# Minibinder substitutions against a TNase-like domain

The target is a TNase-like domain-containing protein from Verrucomicrobiae.

Target sequence: MKVADGDTVTLLVEKKSYRVRLQGIDAPEAQQPFGQAAKKALSEKVFGHRVTVRWDEKDRYGRLLGQIYLGEVWVNQLMVQDGYAWHYTYYSKDSRLARSQQLAREASRGLWAREQAIAPWDWRRGKRPLLEDSLEASRIAQIVYVTPKGEKFHRQDCHHLGTKGKPEALASVRNRGLTPCKRCHPKEDP

Starting binder sequence: MAFRFGGHPMLVAVAIPRPGPRDVTAFAVVLRPDPDAPPRSEEELYRAAMRVAAPRDPEVRRLAAR

The predicted pose of the binder on its target:
């Protein structure tokens, strides 16, 4: 069974299904660190909304190479901007994706919380971190919640989080010096 | 093509027919299959997605009523 990952969506047209591959981006593989977070992020961005799917071509596996829009928001770009996918430079020269990746890296968003994030294309070729880096990558995949000015990270259900809490990777928030909330006791390791 | 649910949430976009442009408008839902359920056909997948989407989108609801 092919599990949808952070750069693929199943489109149903009546009783026929098509796989839509988000063109220009490459999300971590399902088994790769941050892969499940990327899959969840894509779902959360579009779930419960009408989207526009545009495509011009298919790849050699029969997937539609496409763009997804939520209103005027280009979801392909948003995935890169939030640090859930890479700009796939071998197949795309889009400057908006390049800049979105640059800004996400500079802000240590999502998958960029580590110094040596492994690109999905390198992962597919067998590149792996050292053992200690692999354990660290597992912690990076954990999601915690922060407020814009807070010095603590929280569980999603924390009373002190309020309505302004934003999800971030655990490793990213720890690299910025945030500490666990003493009231909700979020997980601090895998 | 047969779909198999692995017990993980599945993001599915249900197309809404529209005249004119080449773009496909679709309503996005998440299906949460029972990991013990038998494999689903494309038709069963479509009907499951329609049942989740129709309460939330009037055009999907009209499609479901056909």
């Amino acid at each position: 069974m092919k599990v949808a990952d952070g750069d693929t969506v199943t489109l149903l047209v009546e009783k026929k299904s098509y796989r839509v591959r988000l063109q220009g981006i490459d999300a971590p593989e399902a088994q790769q660190p941050f892969g499940q977070a990327a899959k969840k992020a894509l779902s959360e961005k579009v779930f419960g909304h009408r989207v526009t799917v545009r495509w011009d071509e298919k790849d050699r596996y029969g997937r539609l190479l496409g763009q997804i829009y939520l209103g005027e928001v280009w979801v392909n770009q948003l995935m890169v901007q939030d640090g859930y996918a890479w700009h796939y430079t071998y197949y795309s020269k889009d400057s908006r994706l390049a800049r979105s990746q640059q800004l996400a890296r500079e802000a240590s968003r999502g998958l960029w919380a580590r110094e040596q994030a492994i690109a999905p294309w390198d992962w597919r070729r067998g590149k792996r971190p050292l053992l200690e880096d692999s354990l660290e990558a597992s912690r990076i995949a954990q999601i915690v919640y922060v407020t814009p000015k807070g010095e603590k990270f929280h569980r999603q259900d924390c009373h002190h989080l309020g309505t302004k809490g934003k999800p971030e990777a655990l490793a990213s928030v720890r690299n910025r010096g945030l500490t666990p909330c003493k009231r909700c006791h979020p997980k601090e390791d895998p | 093509m047969a779909f198999r649910f692995g017990g993980h949430p599945m993001l599915v976009a249900v197309a809404i027919p529209r005249p004119g442009p080449r773009d496909v408008t679709a309503f996005a839902v998440v299906l949460r299959p029972d990991p013990d359920a038998p494999p689903r056909s494309e038709e069963e997948l479509y009907r499951a997605a329609m049942r989740v989407a129709a309460p939330r989108d009037p055009e999907v609801r009209r499609l479901a009523a056909r």

All structures and binding outcomes here come from computed predictions of the interface, not from measurements.

## Design 1

The combination p.Leu11Tyr/p.Ile16Trp/p.Val24Met/p.Glu59Tyr scores below the starting binder, which remains the parent sequence.

Leu11, on the binder's first strand, sits against target Val9, Leu42, Ser43 and Val46. Tyrosine leaves the hydrophobic members of that patch and meets target Lys39 and Ser43. Binder Trp16 and Tyr59 only graze target Arg50, giving up the earlier packing and Glu59's salt bridge. Met24, on the binder's second strand, adds contact with target Val13 and Trp55, but the losses appear to outweigh this gain.

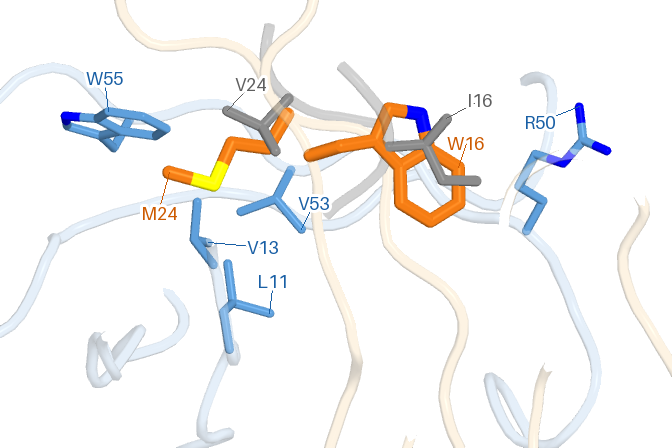
Substitutions p.Val24Met/p.Ile16Trp, with old side chains gray, new ones orange, and target residues including Val13, Arg50 and Trp55 blue. These views use one predicted model apiece and draw its polar contacts as dashes; some don't hold up in repeat predictions, and the text doesn't count them.

## Design 2

On its own, p.Val30Thr scores above the parent sequence and is carried forward.

Both side chains rest against target Phe47 from the binder's second strand. Threonine keeps valine's branched shape while replacing a methyl with a hydroxyl. Elsewhere, binder Leu11 gains a backbone hydrogen bond with target Thr10, and binder Val12 packs against the same residue. The unchanged local contact does not explain the improvement, though the first strand may settle more favorably.

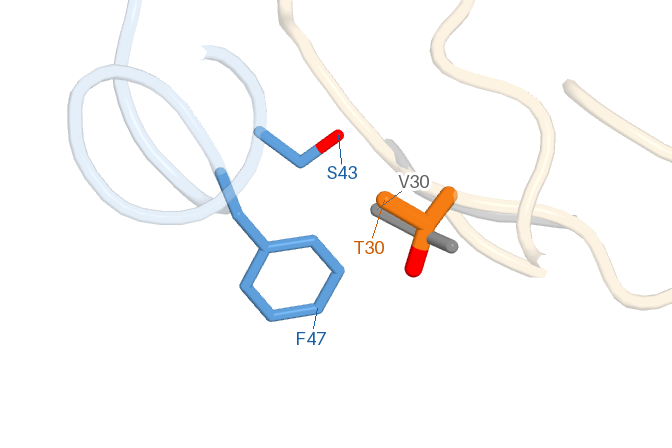
Substitution p.Val30Thr beside target Ser43 and Phe47.

## Design 3

With p.Gly6Asp/p.His8Glu/p.Pro17Glu/p.Arg40Leu, the design scores above the parent sequence and replaces it.

In a binder loop, Asp6 brushes target Lys39, where glycine had no lasting contact. Glu8, like the histidine before it, only skims target Gln36 and Lys39. Negative charge may suit the neighborhood of that lysine. Binder positions 17 and 40 have no persistent target contact before or after.

Binder Arg22 also gains hydrogen bonds to the backbone of target Trp55 and Asp56, and binder Arg18 no longer lies near the like-charged target Arg50. The recently gained bond from binder Leu11 to target Thr10 disappears. No single substitution can be credited.

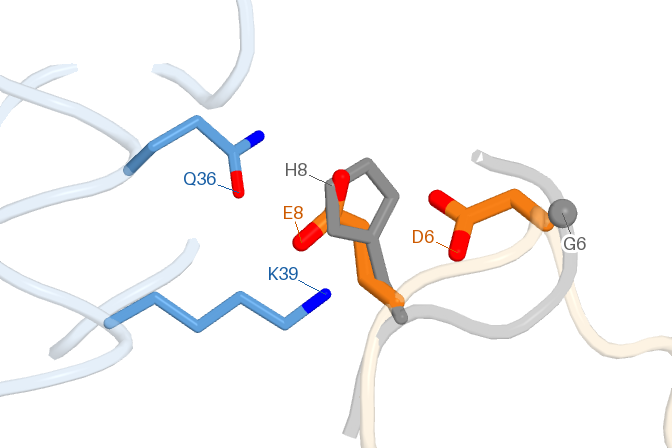
Substitutions p.His8Glu/p.Gly6Asp near target Gln36 and Lys39.

## Design 4

The set p.Met10Leu/p.Asp23Glu/p.Glu59Ala scores about level with the parent sequence and is not kept.

On the binder's first strand, Leu10 loses methionine's contact with target Thr10. On the second, the longer Glu23 keeps the salt bridge to target Arg54 and reaches Thr52, while neighboring binder Val24 gains packing against target Leu11 and Val53. Binder Glu59 is already only marginally in contact with target Arg50 in this parent, so alanine probably has little to lose.

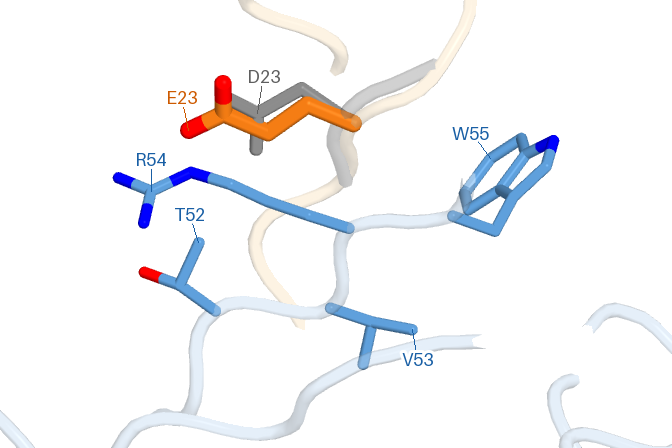
Substitution p.Asp23Glu alongside target Thr52 through Trp55.

## Design 5

Taken alone, p.Asp23Glu scores about the same as the parent sequence, which stays in place.

The added contacts recur: binder Glu23 with target Thr52, and binder Val24 with target Leu11 and Val53. Either acid pairs with target Arg54, and the extra packing brings no clear benefit. This suggests that the other substitutions in design 4 are not masking a gain.

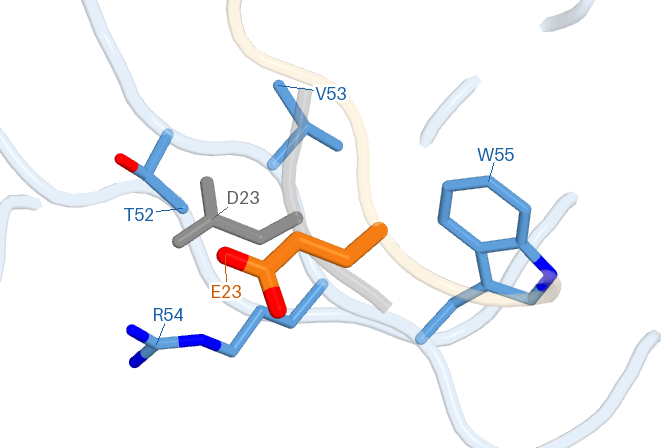
Substitution p.Asp23Glu with target Thr52, Val53, Arg54 and Trp55.

## Design 6

Combining p.Met10Leu/p.Ile16Val/p.Asp23Glu/p.Glu59Ala gives a near tie with the parent sequence, and nothing is carried forward.

Contacts change as in design 4, and the shorter binder Val16 also gives up most of isoleucine's packing against target Arg50. That packing seems dispensable in this background.

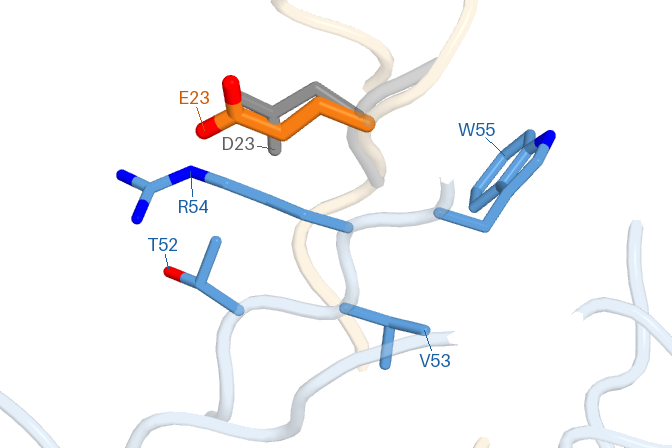
Target Thr52 through Trp55 around substitution p.Asp23Glu.

## Design 7

The design with p.Pro9Ala/p.Leu11Lys/p.Ala26Gly scores far below the parent sequence and is dropped.

Binder Lys11 still meets target Leu42 and Ser43 and gains a backbone bond with Thr10, but loses leucine's contacts with Val9 and Val46. Placing a charge at this largely hydrophobic patch is probably costly. Binder Gly26 retains the backbone bond to target Val51, although glycine's flexibility may destabilize the strand. Binder Ala9 loses proline's faint contact with target Lys39. The three effects cannot be separated.

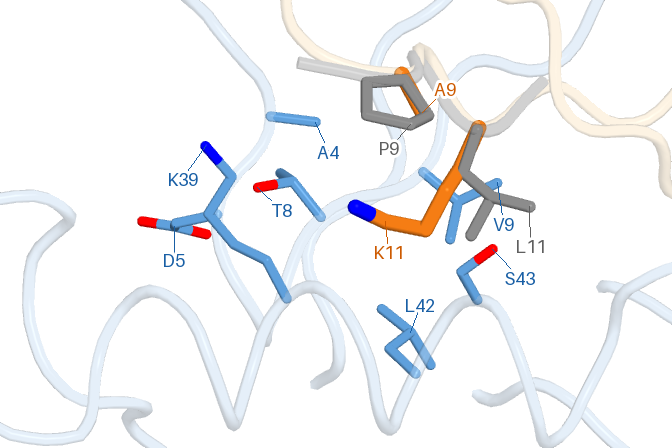
Substitutions p.Leu11Lys/p.Pro9Ala among target residues including Val9, Lys39, Leu42 and Ser43.

## Design 8

Introducing p.Ala15Phe/p.Ala28Lys/p.Arg56Glu/p.Asp57Ala puts the score far below that of the parent sequence, which is retained.

The binder cannot be placed reliably, so only the old contacts offer clues. Its Ala15 bonds to the backbone of target Leu12 and lies against Val13. Its Ala28 bonds to the backbone of target Gly48 and His49 and lies against Val46. Larger side chains may crowd these closely paired strands. The design also removes the binder Asp57 carboxylate that pairs with target Arg50 and reverses the charge of binder Arg56, near target Phe47.

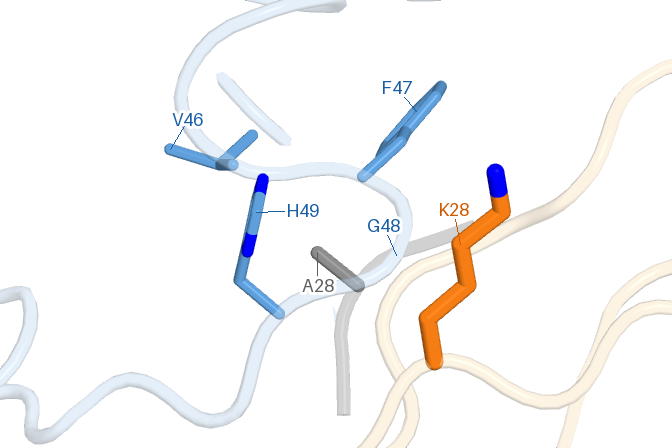
Substitution p.Ala28Lys with target Val46, Phe47, Gly48 and His49.

## Design 9

Together, p.Ala13Leu/p.Asp23Glu/p.Arg32Glu score above the parent sequence, and all three are carried forward.

Leu13, on the binder's first strand, preserves alanine's backbone bonds with target Thr10 and Leu12 and extends onto target Val9, Leu11 and Val51. An aliphatic side chain is a natural match for this nonpolar cluster. Binder Glu23 repeats the contacts seen in design 5, and binder position 32 has no lasting target contact either way. Since p.Asp23Glu alone is neutral, the leucine's packing is the likeliest explanation, though it is not tested separately.

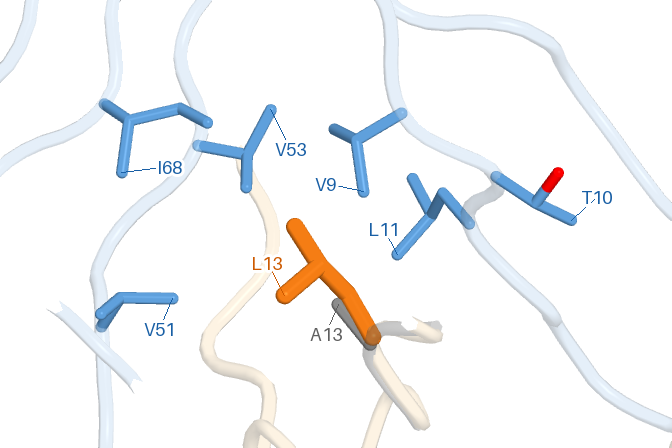
Substitution p.Ala13Leu facing target residues including Val9, Leu11 and Val51.

## Design 10

The score for p.Leu11His/p.Phe27Tyr/p.Glu43Tyr falls below that of the parent sequence, so the set is discarded.

Binder His11 hydrogen-bonds to target Ser43 but abandons Val9, Leu42 and Val46. Binder Tyr27 keeps phenylalanine's packing along target Gly48 to Arg50 and adds a bond to the Gly48 backbone. In the binder's first helix, Tyr43 still touches target Lys15 but cannot form glutamate's salt bridge. A salt bridge between binder Asp6 and target Lys39 also disappears. The new hydrogen bonds apparently do not repay the lost hydrophobic contact and charge pairing.

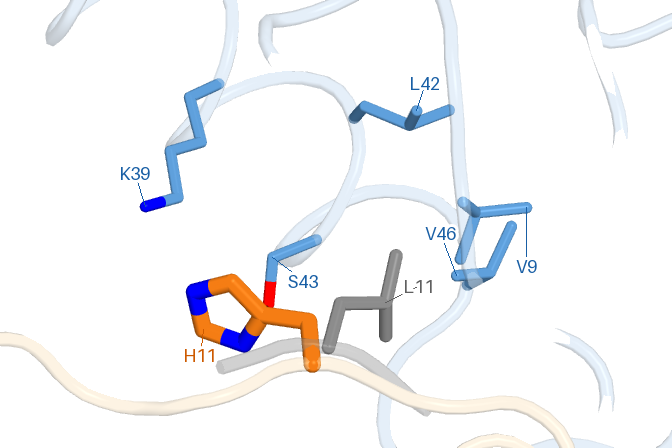
Substitution p.Leu11His with target Val9, Lys39, Leu42, Ser43 and Val46.

## Design 11

The single substitution p.Asp57Tyr scores below the parent sequence and is not kept.

Asp57, in a binder loop, forms a salt bridge with target Arg50. Tyrosine lies against that arginine and hydrogen-bonds to it, but carries no charge. With no other contact changing, the result suggests that negative charge is worth more here than aromatic packing.

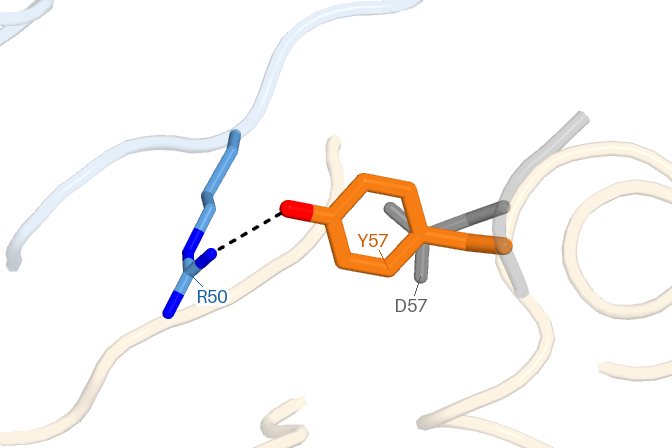
Substitution p.Asp57Tyr next to target Arg50.

## Design 12

With p.Arg22Tyr, the design scores roughly even with the parent sequence, which keeps its arginine.

Either binder loop residue packs against target Trp55 and bonds to it backbone to backbone. Tyrosine loses arginine's packing and hydrogen bond with target Asp56, so those contacts appear to contribute little.

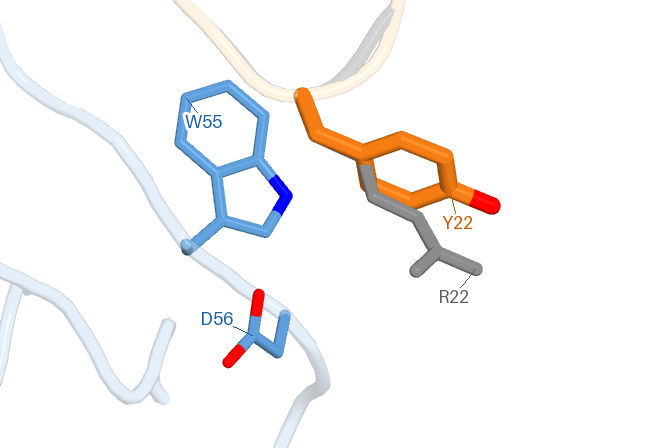
Substitution p.Arg22Tyr beside target Trp55 and Asp56.

## Design 13

The combination p.Arg22Tyr/p.Val24Ile/p.Ala26Asp/p.Leu45Phe scores far below the parent sequence and is set aside.

The modelled complex is too uncertain to show new contacts. In the parent, binder Val24 fits against target Leu11, Val53 and Trp55, binder Ala26 pairs with the backbone of target Val51, and binder Leu45 touches target Leu12. Aspartate is charged and a poor strand former, making it a plausible cause, but crowding at binder positions 24 or 45 could contribute. Only p.Arg22Tyr has been shown to be tolerated alone.

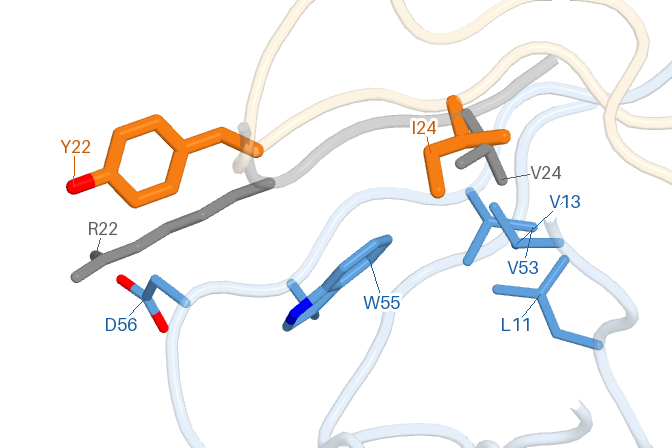
Substitutions p.Val24Ile/p.Arg22Tyr with target Leu11, Val13, Val53, Trp55 and Asp56.

## Design 14

Making p.Leu31Val leaves the score essentially unchanged, and the parent sequence stands.

Neither side chain at this position on the binder's second strand keeps contact with the target, which fits the neutral result.

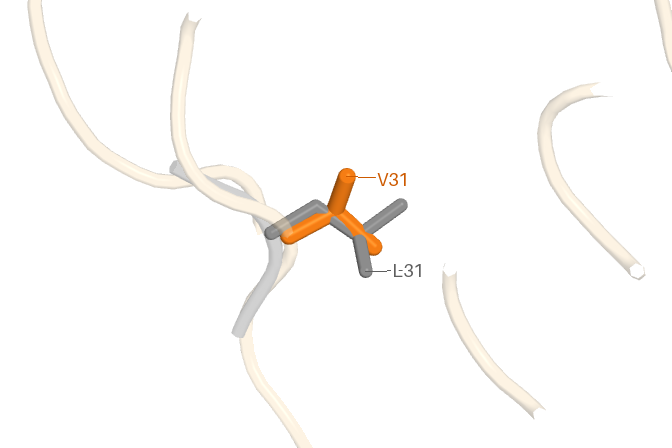
Substitution p.Leu31Val, with no target residue near enough to draw.

## Design 15

Carrying p.Phe27Ala/p.Glu42Lys/p.Glu59Arg, the design scores below the parent sequence and is not adopted.

Binder Ala27 only grazes target His49, where the aromatic ring covered Gly48, His49 and Arg50. Binder Lys42 still touches target Ser17 but loses glutamate's hydrogen bonds to its side chain and backbone. Binder position 59 remains at the fringe of target Arg50. Binder Phe3 also leaves target Ser17, and binder Glu43 loses its salt bridge with target Lys15. Both reduced packing and added positive charge near basic target residues may contribute.

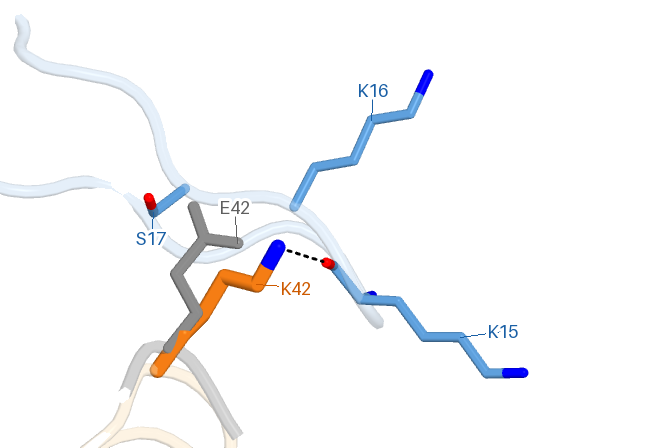
Substitution p.Glu42Lys near target Lys15, Lys16 and Ser17.

## Final sequence

Design 9 is the best overall, scoring far above the starting binder with a confidently predicted interface. It carries p.Gly6Asp/p.His8Glu/p.Ala13Leu/p.Pro17Glu/p.Asp23Glu/p.Val30Thr/p.Arg32Glu/p.Arg40Leu.

Final binder sequence: MAFRFDGEPMLVLVAIERPGPREVTAFAVTLEPDPDAPPLSEEELYRAAMRVAAPRDPEVRRLAAR

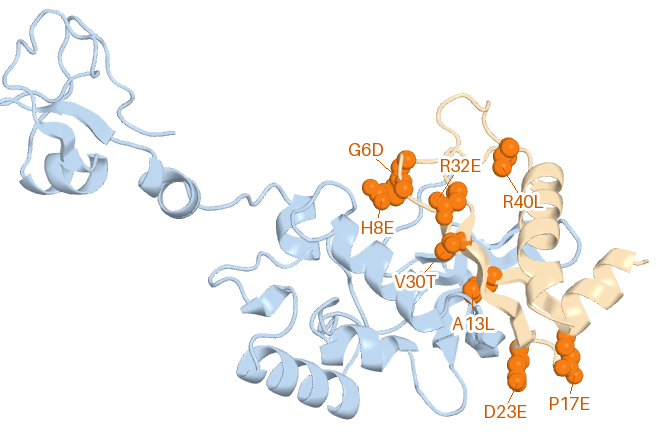
The whole final complex, with the target pale blue, the binder pale orange and side chains that differ from the start as orange spheres.

## What the predictions favor

The predictions favor two binder strands that pair with the target's backbone through positions 13, 15, 24, 26 and 28. Binder Leu11, Leu13 and Val24 supply hydrophobic packing, and Phe27 covers target Gly48 to Arg50. Threonine is preferred to valine at binder position 30.

Around this core, acidic binder residues complement a basic target surface. The clearest case is Asp57 with target Arg50. Others are Glu43 with target Lys15, Asp6 with target Lys39, and either acid at position 23 with target Arg54. Binder Glu42 adds hydrogen bonds to target Ser17.

The predictions disfavor trading the binder's Asp57 salt bridge for tyrosine packing. Less directly, since the evidence comes from combined substitutions, they argue against polar or charged residues at binder position 11, removing the ring at 27, and losing the acids at 42 and 43. With the same caution, they favor keeping alanine at binder positions 15, 26 and 28, where bulk, charge or extra flexibility may disrupt backbone pairing.